The target is a bacterial OmpA-like domain-containing protein, and the binder is a nanobody.

Target sequence: MIGGLAGAAIGGGIGYKLDQQAKELQQIKDAEVRREEDRLVVTMSEAILFDLNSTALKSGAKQQLEKMAEVMVRYPENDILVTGHTDNTGSEKYNQDLSERRAKAVKNYLVLKGISARRITSMGFGETMPVASNATPEGRQKNRRVEIEIKPRQQPAS
Starting binder sequence: QVQLQESGGGLVQAGGSLRLSCTVSGRTSSNYEIGWFRQAAGKGREFVAAMFATNGRTYHTDSVKGRFTISKDSAKNTMYLQMNSLKPEDTAVYYCAHMPLVRHGGYVSALVNWGQGTQVTVSS

Predicted starting complex, target first:
Amino acid sequence: MIGGLAGAAIGGGIGYKLDQQAKELQQIKDAEVRREEDRLVVTMSEAILFDLNSTALKSGAKQQLEKMAEVMVRYPENDILVTGHTDNTGSEKYNQDLSERRAKAVKNYLVLKGISARRITSMGFGETMPVASNATPEGRQKNRRVEIEIKPRQQPAS
Amino acid sequence: QVQLQESGGGLVQAGGSLRLSCTVSGRTSSNYEIGWFRQAAGKGREFVAAMFATNGRTYHTDSVKGRFTISKDSAKNTMYLQMNSLKPEDTAVYYCAHMPLVRHGGYVSALVNWGQGTQVTVSS
């Protein structure tokens, strides 16, 4: 019989805590939460987070990121990776720089709102990781995003 | 499981050089290779350099461009970070990271597996 907390506890509690965190994060407006086998992935579109070609966070985005940070502080066992992504318009160099700066802006705001800097890393991928076709406006919109990966800290190599 | 073994850290005078190594064992069929990150005392972990398989390019953060060179020996499953003209500001724990590209229902994620880190200390 599958019930309550027991299903998540099979992996020593890690899966249960990811599921609980996912439920809390799913309450955040304009954030898409996806549960993977060993992590959570939260996606927020560029349009929600920033003005066009900007790295400054919109005030509404700040409200959602603050709620996200409130959840994340309750699960200190997780490391966080913030990645920035663009569509393929503009130069590769411009897109790489923009994505790095945007990922860093999101990271810095989460740190400001209580996430330990030791838990969180940011990186830009520019246009190299499309999730949809760059040939259509709809696909390009999906590619312009920030992803936030939340994964339990793994054992060191030694 | 992917395992990462870092080596080459140590104490060096400003202006000196070190070469860090990262040997990857286990599954290594990723299209997304190994990157280097660093964490100075009291600060967050920051990107240093990576070699991306998808477009064949290397990228370096601005503060290390021209001084650090990333390279790979595929026969040994080893990535190197050659660090020249070291500055006290380069003092940090350096981590290699294995960042395989994973696609799940239209989502692309860099799954990061970290090594233990190796201390680099640059004295003035």
């Amino acid at each position: 019989m599958i019930g309550g907390l027991a299903g998540a506890a099979i992996g020593g509690g890690i899966g249960y805590k990811l599921d609980q965190q996912a439920k809390e994060l799913q309450q955040i407006k304009d954030a898409e939460v996806r549960r993977e086998e060993d992590r959570l992935v939260v996606t927020m579109s560029e349009a929600i987070l920033f003005d066009l070609n900007s790295t400054a966070l919109k005030s509404g985005a700040k409200q959602q990121l603050e709620k996200m940070a409130e959840v994340m502080v309750r699960y200190p066992e997780n490391d966080i990776l913030v990645t920035g992504h663009t569509d393929n318009t503009g130069s590769e160099k411009y897109n790489q720089d923009l994505s790095e700066r945007r990922a860093k802006a999101v990271k810095n705001y989460l740190v400001l709102k209580g996430i330990s800097a030791r838990r969180i890393t940011s990186m830009g991928f520019g246009e190299t990781m499309p999730v949809a076709s760059n040939a259509t406006p709809e696909g390009r919109q999906k590619n312009r995003r920030v992803e936030i990966e939340i994964k339990p800290r793994q054992q060191p190599a030694s | 499981q992917v395992q990462l073994q870092e080596s080459g850290g140590g104490l060096v005078q400003a202006g000196g050089s070190l070469r860090l190594s990262c040997t990857v064992s286990g599954r290594t069929s990723s299209n997304y290779e190994i990157g280097w990150f660093r964490q100075a005392a009291g600060k967050g972990r920051e990107f240093v350099a990576a070699m991306f398989a998808t477009n064949g390019r290397t990228y370096h953060t601005d503060s290390v461009k021209g001084r650090f060179t990333i390279s790979k020996d595929s026969a040994k499953n080893t990535m190197y970070l050659q660090m020249n003209s070291l500055k006290p500001e380069d003092t940090a724990v350096y981590y290699c990271a294995h960042m395989p590209l994973v696609r799940h229902g239209g989502y692309v994620s860099a799954l990061v597996n970290w090594g233990q880190g190796t201390q680099v200390t640059v004295s003035s």

Every structure and every outcome here is computed, not measured: binding is judged from modelled complexes and how favorable their interfaces look.

Should I prioritize F52G plus S109T, made together on the starting design, when choosing which binders to make?

Prediction: No, deprioritize the pair; binding falls. In the starting design, the binder's F52, in CDR2, packs against the target's M123 and F125, while its S109, in CDR3, only grazes R34, V41 and E147. With both substitutions, the model gives no trustworthy placement for either residue. Glycine has no side chain to replace the phenylalanine ring, which may contribute, but the pair can't be split. The starting design remains the current lead.

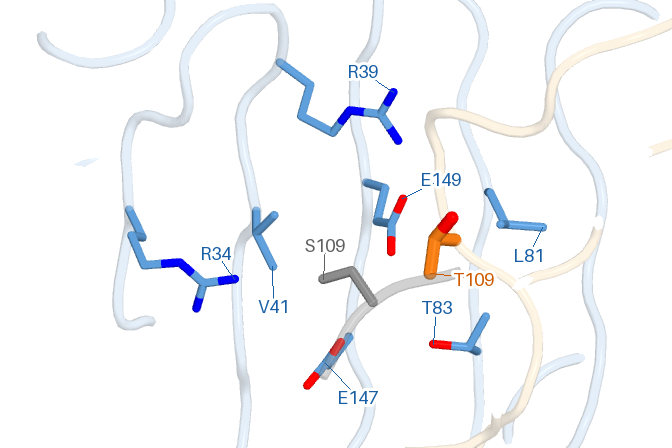
S109T laid onto the earlier design's pose, with the old side chain in gray, the new one in orange and target residues including R39, V41 and E147 in blue. Throughout, dashed lines are the polar contacts of just the one model drawn; the text follows the consensus of the predictions, so the two can differ.

Can you please tell me, is the Y59I variant better, worse, or the same as the current lead for binding the target?

Prediction: Worse. Y59 sits in the binder's CDR2 and lies against the target's Q96. The substituted isoleucine can't be placed with confidence. Isoleucine lacks tyrosine's aromatic ring and hydroxyl group, so it is probably a poorer partner for a polar glutamine. Y59 stays.

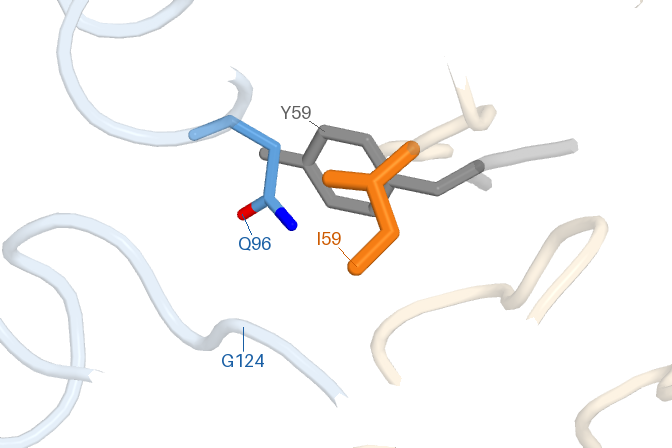
Y59I, drawn with the target's Q96 and G124.

Rate E33V plus V112I as positive, negative, or null for affinity.

Prediction: Positive, most likely. E33, in the binder's CDR1, has no steady partner on the target; V33 packs against the target's F125. In CDR3, residue 112 rests on the target's L81 both before and after. Around them, the binder's Y59 gains contact with M123 while F52 loses it. Swapping a charged side chain for a nonpolar one beside a phenylalanine is a likely benefit, though the two substitutions aren't separated. Both carry forward in the new current lead.

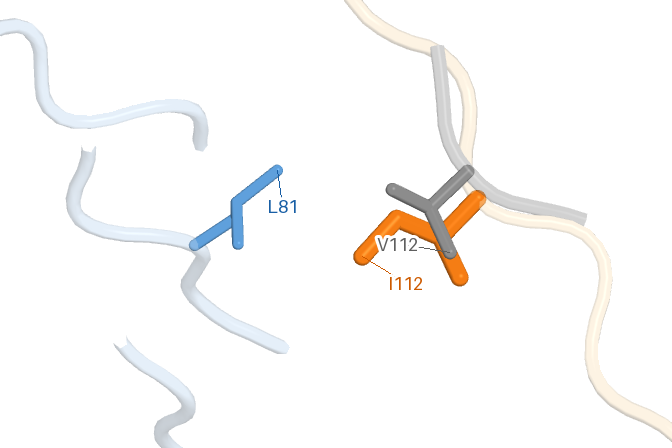
V112I, drawn with the target's L81.

After V108S plus L111Y, how well does this binder bind?

Prediction: Probably less well than before. Both residues are in the binder's CDR3. V108 packs against the target's M129 and V131, and L111 against the target's R39; neither replacement has a reliable modelled position. Serine is smaller and more polar than valine, which may weaken the nonpolar contact, but either substitution could be responsible. The current lead keeps V108 and L111.

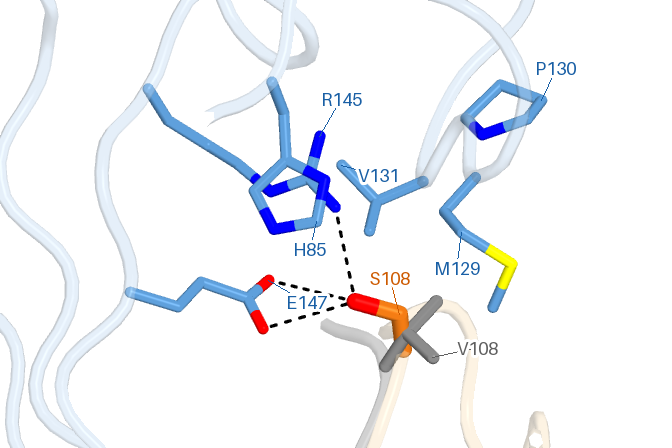
V108S, drawn with target residues including M129, P130 and V131.

Classify the effect of M99N on binding to the target as increased, decreased, or unchanged.

Prediction: Decreased, and by a large margin. M99, in the binder's CDR3, packs against the target's M123. Asparagine at this position has no dependable placement. A polar amide is likely a poor substitute for a flexible, nonpolar side chain facing another methionine. This substitution is tested alone, so the predicted loss belongs to it. M99 stays.

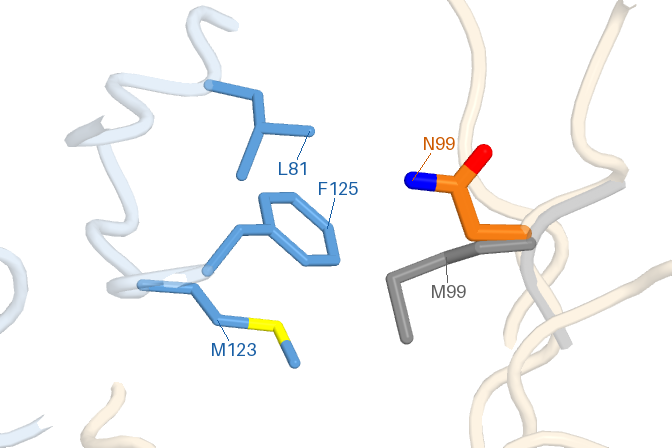
M99N laid onto the earlier design's pose, drawn with the target's L81, M123 and F125.

Does S109P sacrifice binding strength?

Prediction: Yes, strength is sacrificed. In the current lead, the binder's S109 touches the target's R39, V41 and E149 only lightly. P109 makes a hydrogen bond to R39 through its backbone, yet two neighbors lose their packing: V108 on the target's M129 and L111 on its R39. Proline's rigidity may disturb this stretch of CDR3, at a cost the new bond doesn't repay. S109 stays.

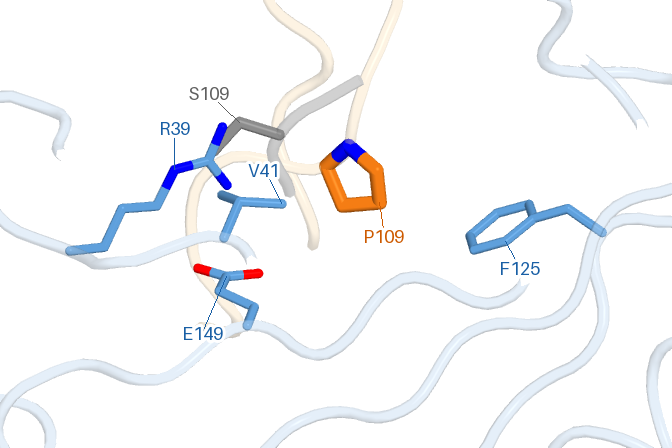
S109P, drawn with the target's R39, V41, F125 and E149.

Should I prioritize V33I plus M99A when choosing which binders to make?

Prediction: No, deprioritize the pair; binding falls sharply. The binder's V33 packs against the target's F125, and its M99 against M123. After the substitutions, neither side chain is confidently positioned. Alanine is much shorter than methionine, so lost reach at position 99 is a plausible cause, but the added bulk at position 33 can't be cleared. The current lead keeps V33 and M99.

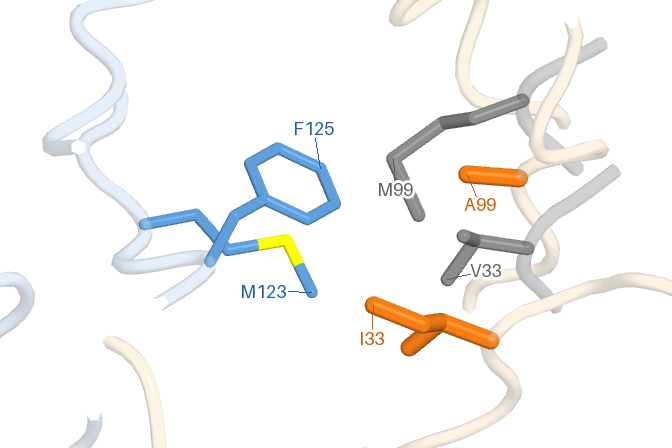
V33I and M99A, drawn with the target's M123 and F125.

Can you please tell me, is the S109N variant better, worse, or the same as the current lead for binding the target?

Prediction: Worse, and by a large margin. The binder's S109 makes only light contact with the target's R39, V41 and E149, and N109 has no pose worth trusting. Asparagine is polar, like serine, but larger, so this spot may have little room for extra size. S109 stays.

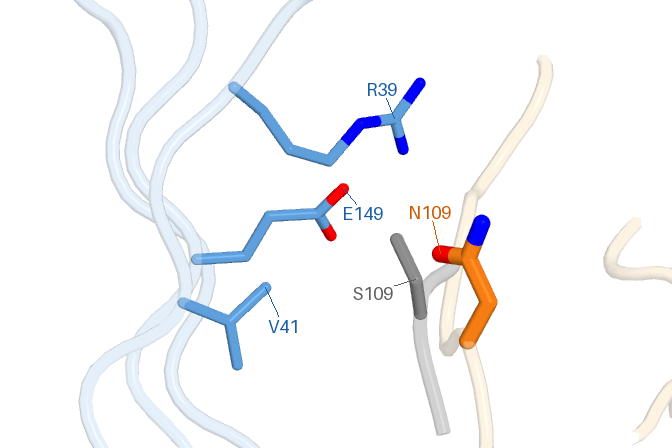
S109N, drawn with the target's R39, V41 and E149.

Rate A110V as positive, negative, or null for affinity.

Prediction: Positive, most likely. A110, in the binder's CDR3, merely brushes the target's R39, L81 and E149. V110 packs against the target's F125 and M129, and its backbone hydrogen-bonds to E147. Valine offers more nonpolar surface than alanine, which likely suits the phenylalanine and methionine it meets. V110 joins the current lead.

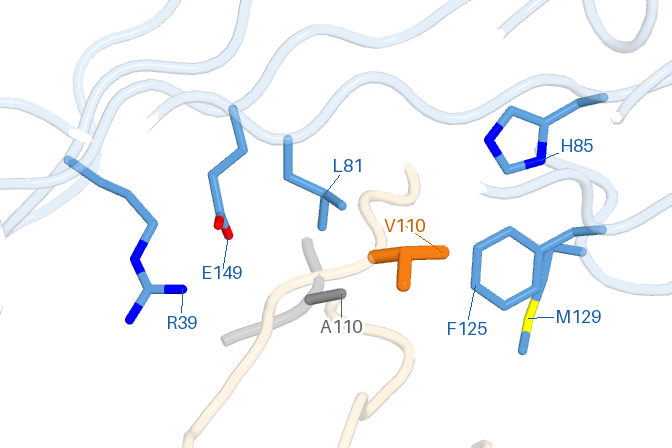
A110V, drawn with target residues including L81, F125 and M129.

After R103E plus L111K, how well does this binder bind?

Prediction: Probably much less well than before. Both substitutions fall in the binder's CDR3. R103 lightly touches the target's V131, while E103 lightly touches the target's K104. L111 packs against the target's R39, but K111 has no steady partner. The modelled binding pose also shifts, so the comparison is not residue for residue. Placing a positive lysine where leucine met an arginine may be unfavorable, though the pair leaves the cause open. The current lead keeps R103 and L111.

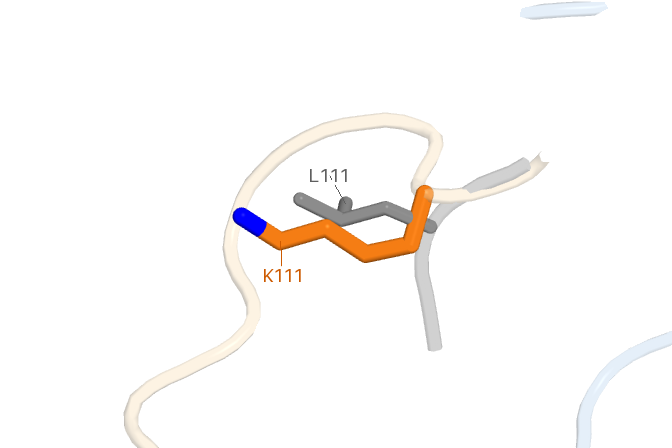
L111K, with the old binder laid onto the new pose and no target residue close enough to be drawn.

Classify the effect of Y107H on binding to the target as increased, decreased, or unchanged.

Prediction: Unchanged, or close to it. Y107, in the binder's CDR3, hydrogen-bonds to the target's E32 and packs against E32 and R34. H107 keeps only the packing on R34. Since the predicted outcome barely moves, the contacts to E32 probably contribute little. With no gain to carry forward, the current lead keeps Y107.

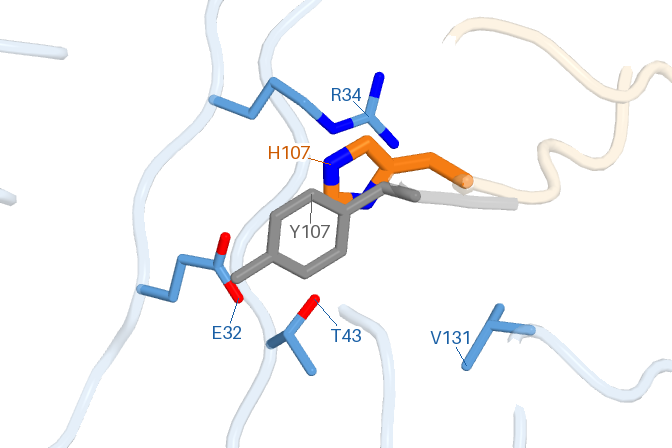
Y107H, drawn with target residues including E32 and R34.

Does P100A plus H104S sacrifice binding strength?

Prediction: No, strength improves. Both residues lie in the binder's CDR3. P100 has no steady partner, and A100 just touches the target's M129. Residue 104 makes only slight contact with the target's E36 as either histidine or serine. Elsewhere, the binder's F52 loses its packing on F125. These contacts don't explain the gain, and the two substitutions aren't tested apart. Both enter the current lead.

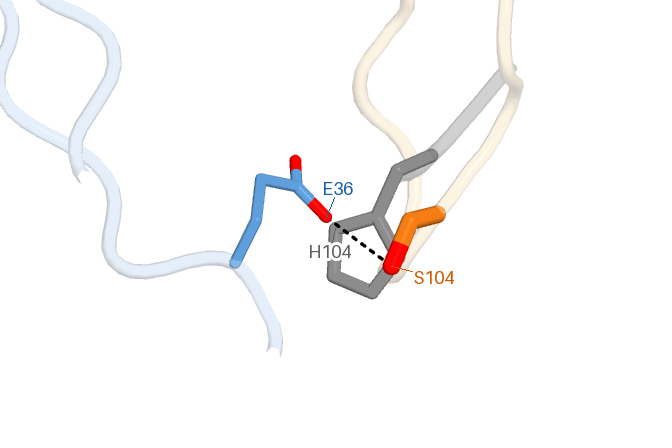
H104S, drawn with the target's E36.

Should I prioritize V108K when choosing which binders to make?

Prediction: Yes, prioritize it; binding rises. In the current lead, the binder's V108 packs against the target's V131, and K108 does the same. The neighboring S109 now also packs against the target's V41. Lysine's long hydrocarbon chain can plausibly preserve the nonpolar contact despite its charged end. K108 carries forward.

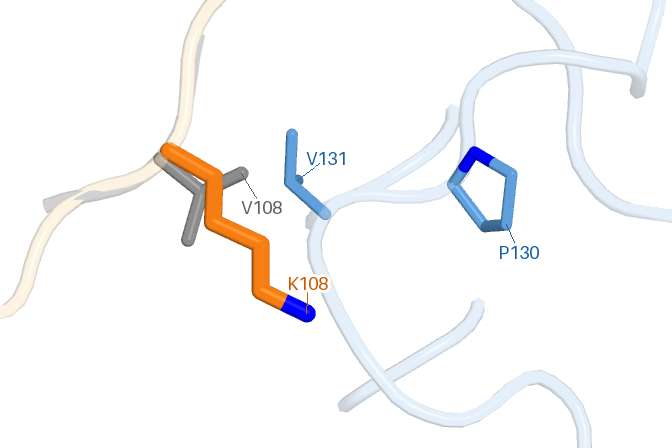
V108K, drawn with the target's P130 and V131.

Can you please tell me, is the S104Y variant better, worse, or the same as the current lead for binding the target?

Prediction: Better. In the current lead, the binder's S104 hydrogen-bonds to the target's E36; Y104 instead packs against E36 and E37. Nearby, S109 gains hydrogen bonds to E36 and R39, and the backbone of V110 gains one to R39. In exchange, V110 loses its packing on H85, and I112 loses backbone hydrogen bonds to R39 and E149. Tyrosine's larger surface probably helps it cover the two glutamates. Y104 joins the current lead.

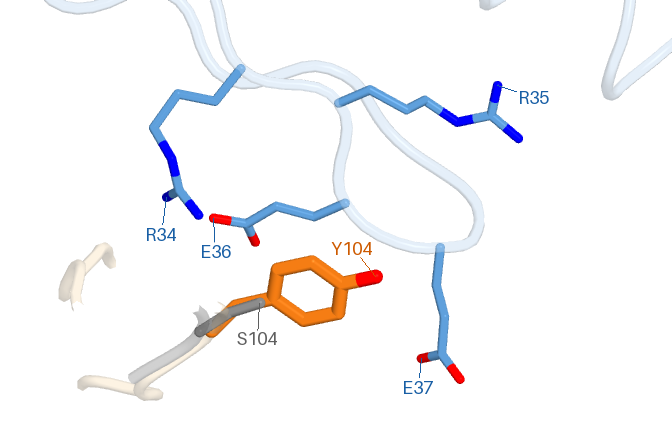
S104Y, drawn with the target's R34, R35, E36 and E37.

Rate Y107E as positive, negative, or null for affinity.

Prediction: Null, most likely. The binder's residue 107 packs against the target's R34 as tyrosine and as glutamate. Opposite charges might be expected to help here, but no salt bridge appears in the model, and the expected binding hardly changes. Y107 stays.

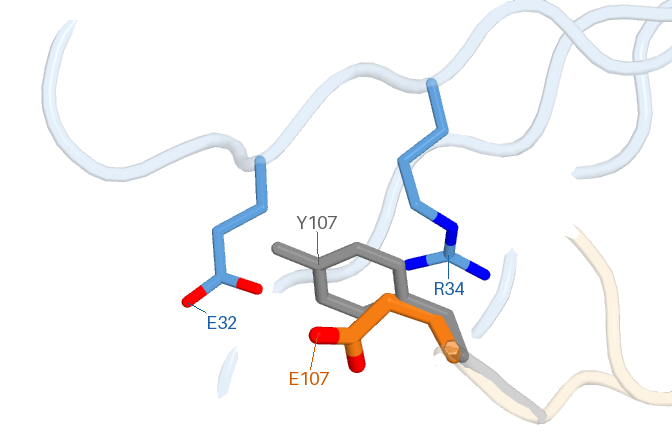
Y107E, drawn with the target's E32 and R34.

Which binder leads after all these candidates?

Prediction: The one carrying E33V, P100A, H104Y, V108K, A110V and V112I, which is expected to bind far better than the starting design.

Final binder sequence: QVQLQESGGGLVQAGGSLRLSCTVSGRTSSNYVIGWFRQAAGKGREFVAAMFATNGRTYHTDSVKGRFTISKDSAKNTMYLQMNSLKPEDTAVYYCAHMALVRYGGYKSVLINWGQGTQVTVSS

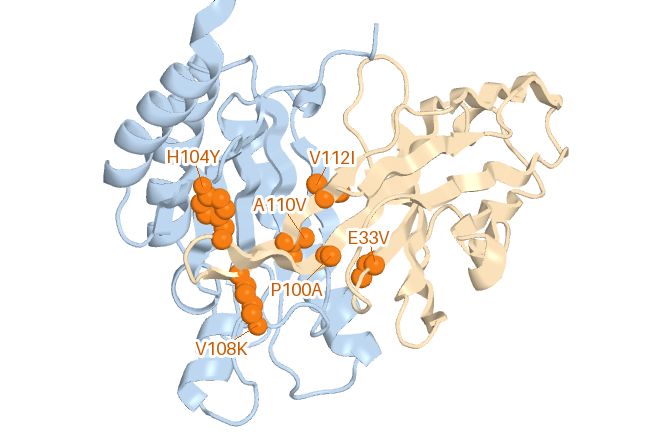
The whole final complex, with the target in pale blue, the binder in pale orange and the side chains that differ from the start as orange spheres.

What does this target want from a binder?

Prediction: The models favor a nonpolar core facing the target's M123, F125 and M129. Binder position 99 wants methionine: asparagine alone is strongly disfavored, and alanine fares badly alongside V33I. Position 110 favors valine over alanine. Valine at 33 and isoleucine at 112 arrive together in an improved design, so their separate value is unknown.

Around that core, needs differ. Position 59 favors tyrosine over isoleucine beside the target's Q96. Position 104 favors tyrosine over serine near E36 and E37, and 108 favors lysine over valine beside V131. Position 109 is best left as serine: proline and asparagine both lose, and threonine appears only in a losing pair. L111 is also worth keeping, though its replacements were never tested alone. Position 107 is tolerant, with tyrosine, histidine and glutamate predicted to be nearly equal. The binder's R57 forms a modelled salt bridge with the target's E92, but no substitution tests it.

The predictions therefore advise against polar or shortened side chains at 99, against bulk or rigidity at 109, and against assuming that one extra hydrogen bond will make up for lost packing.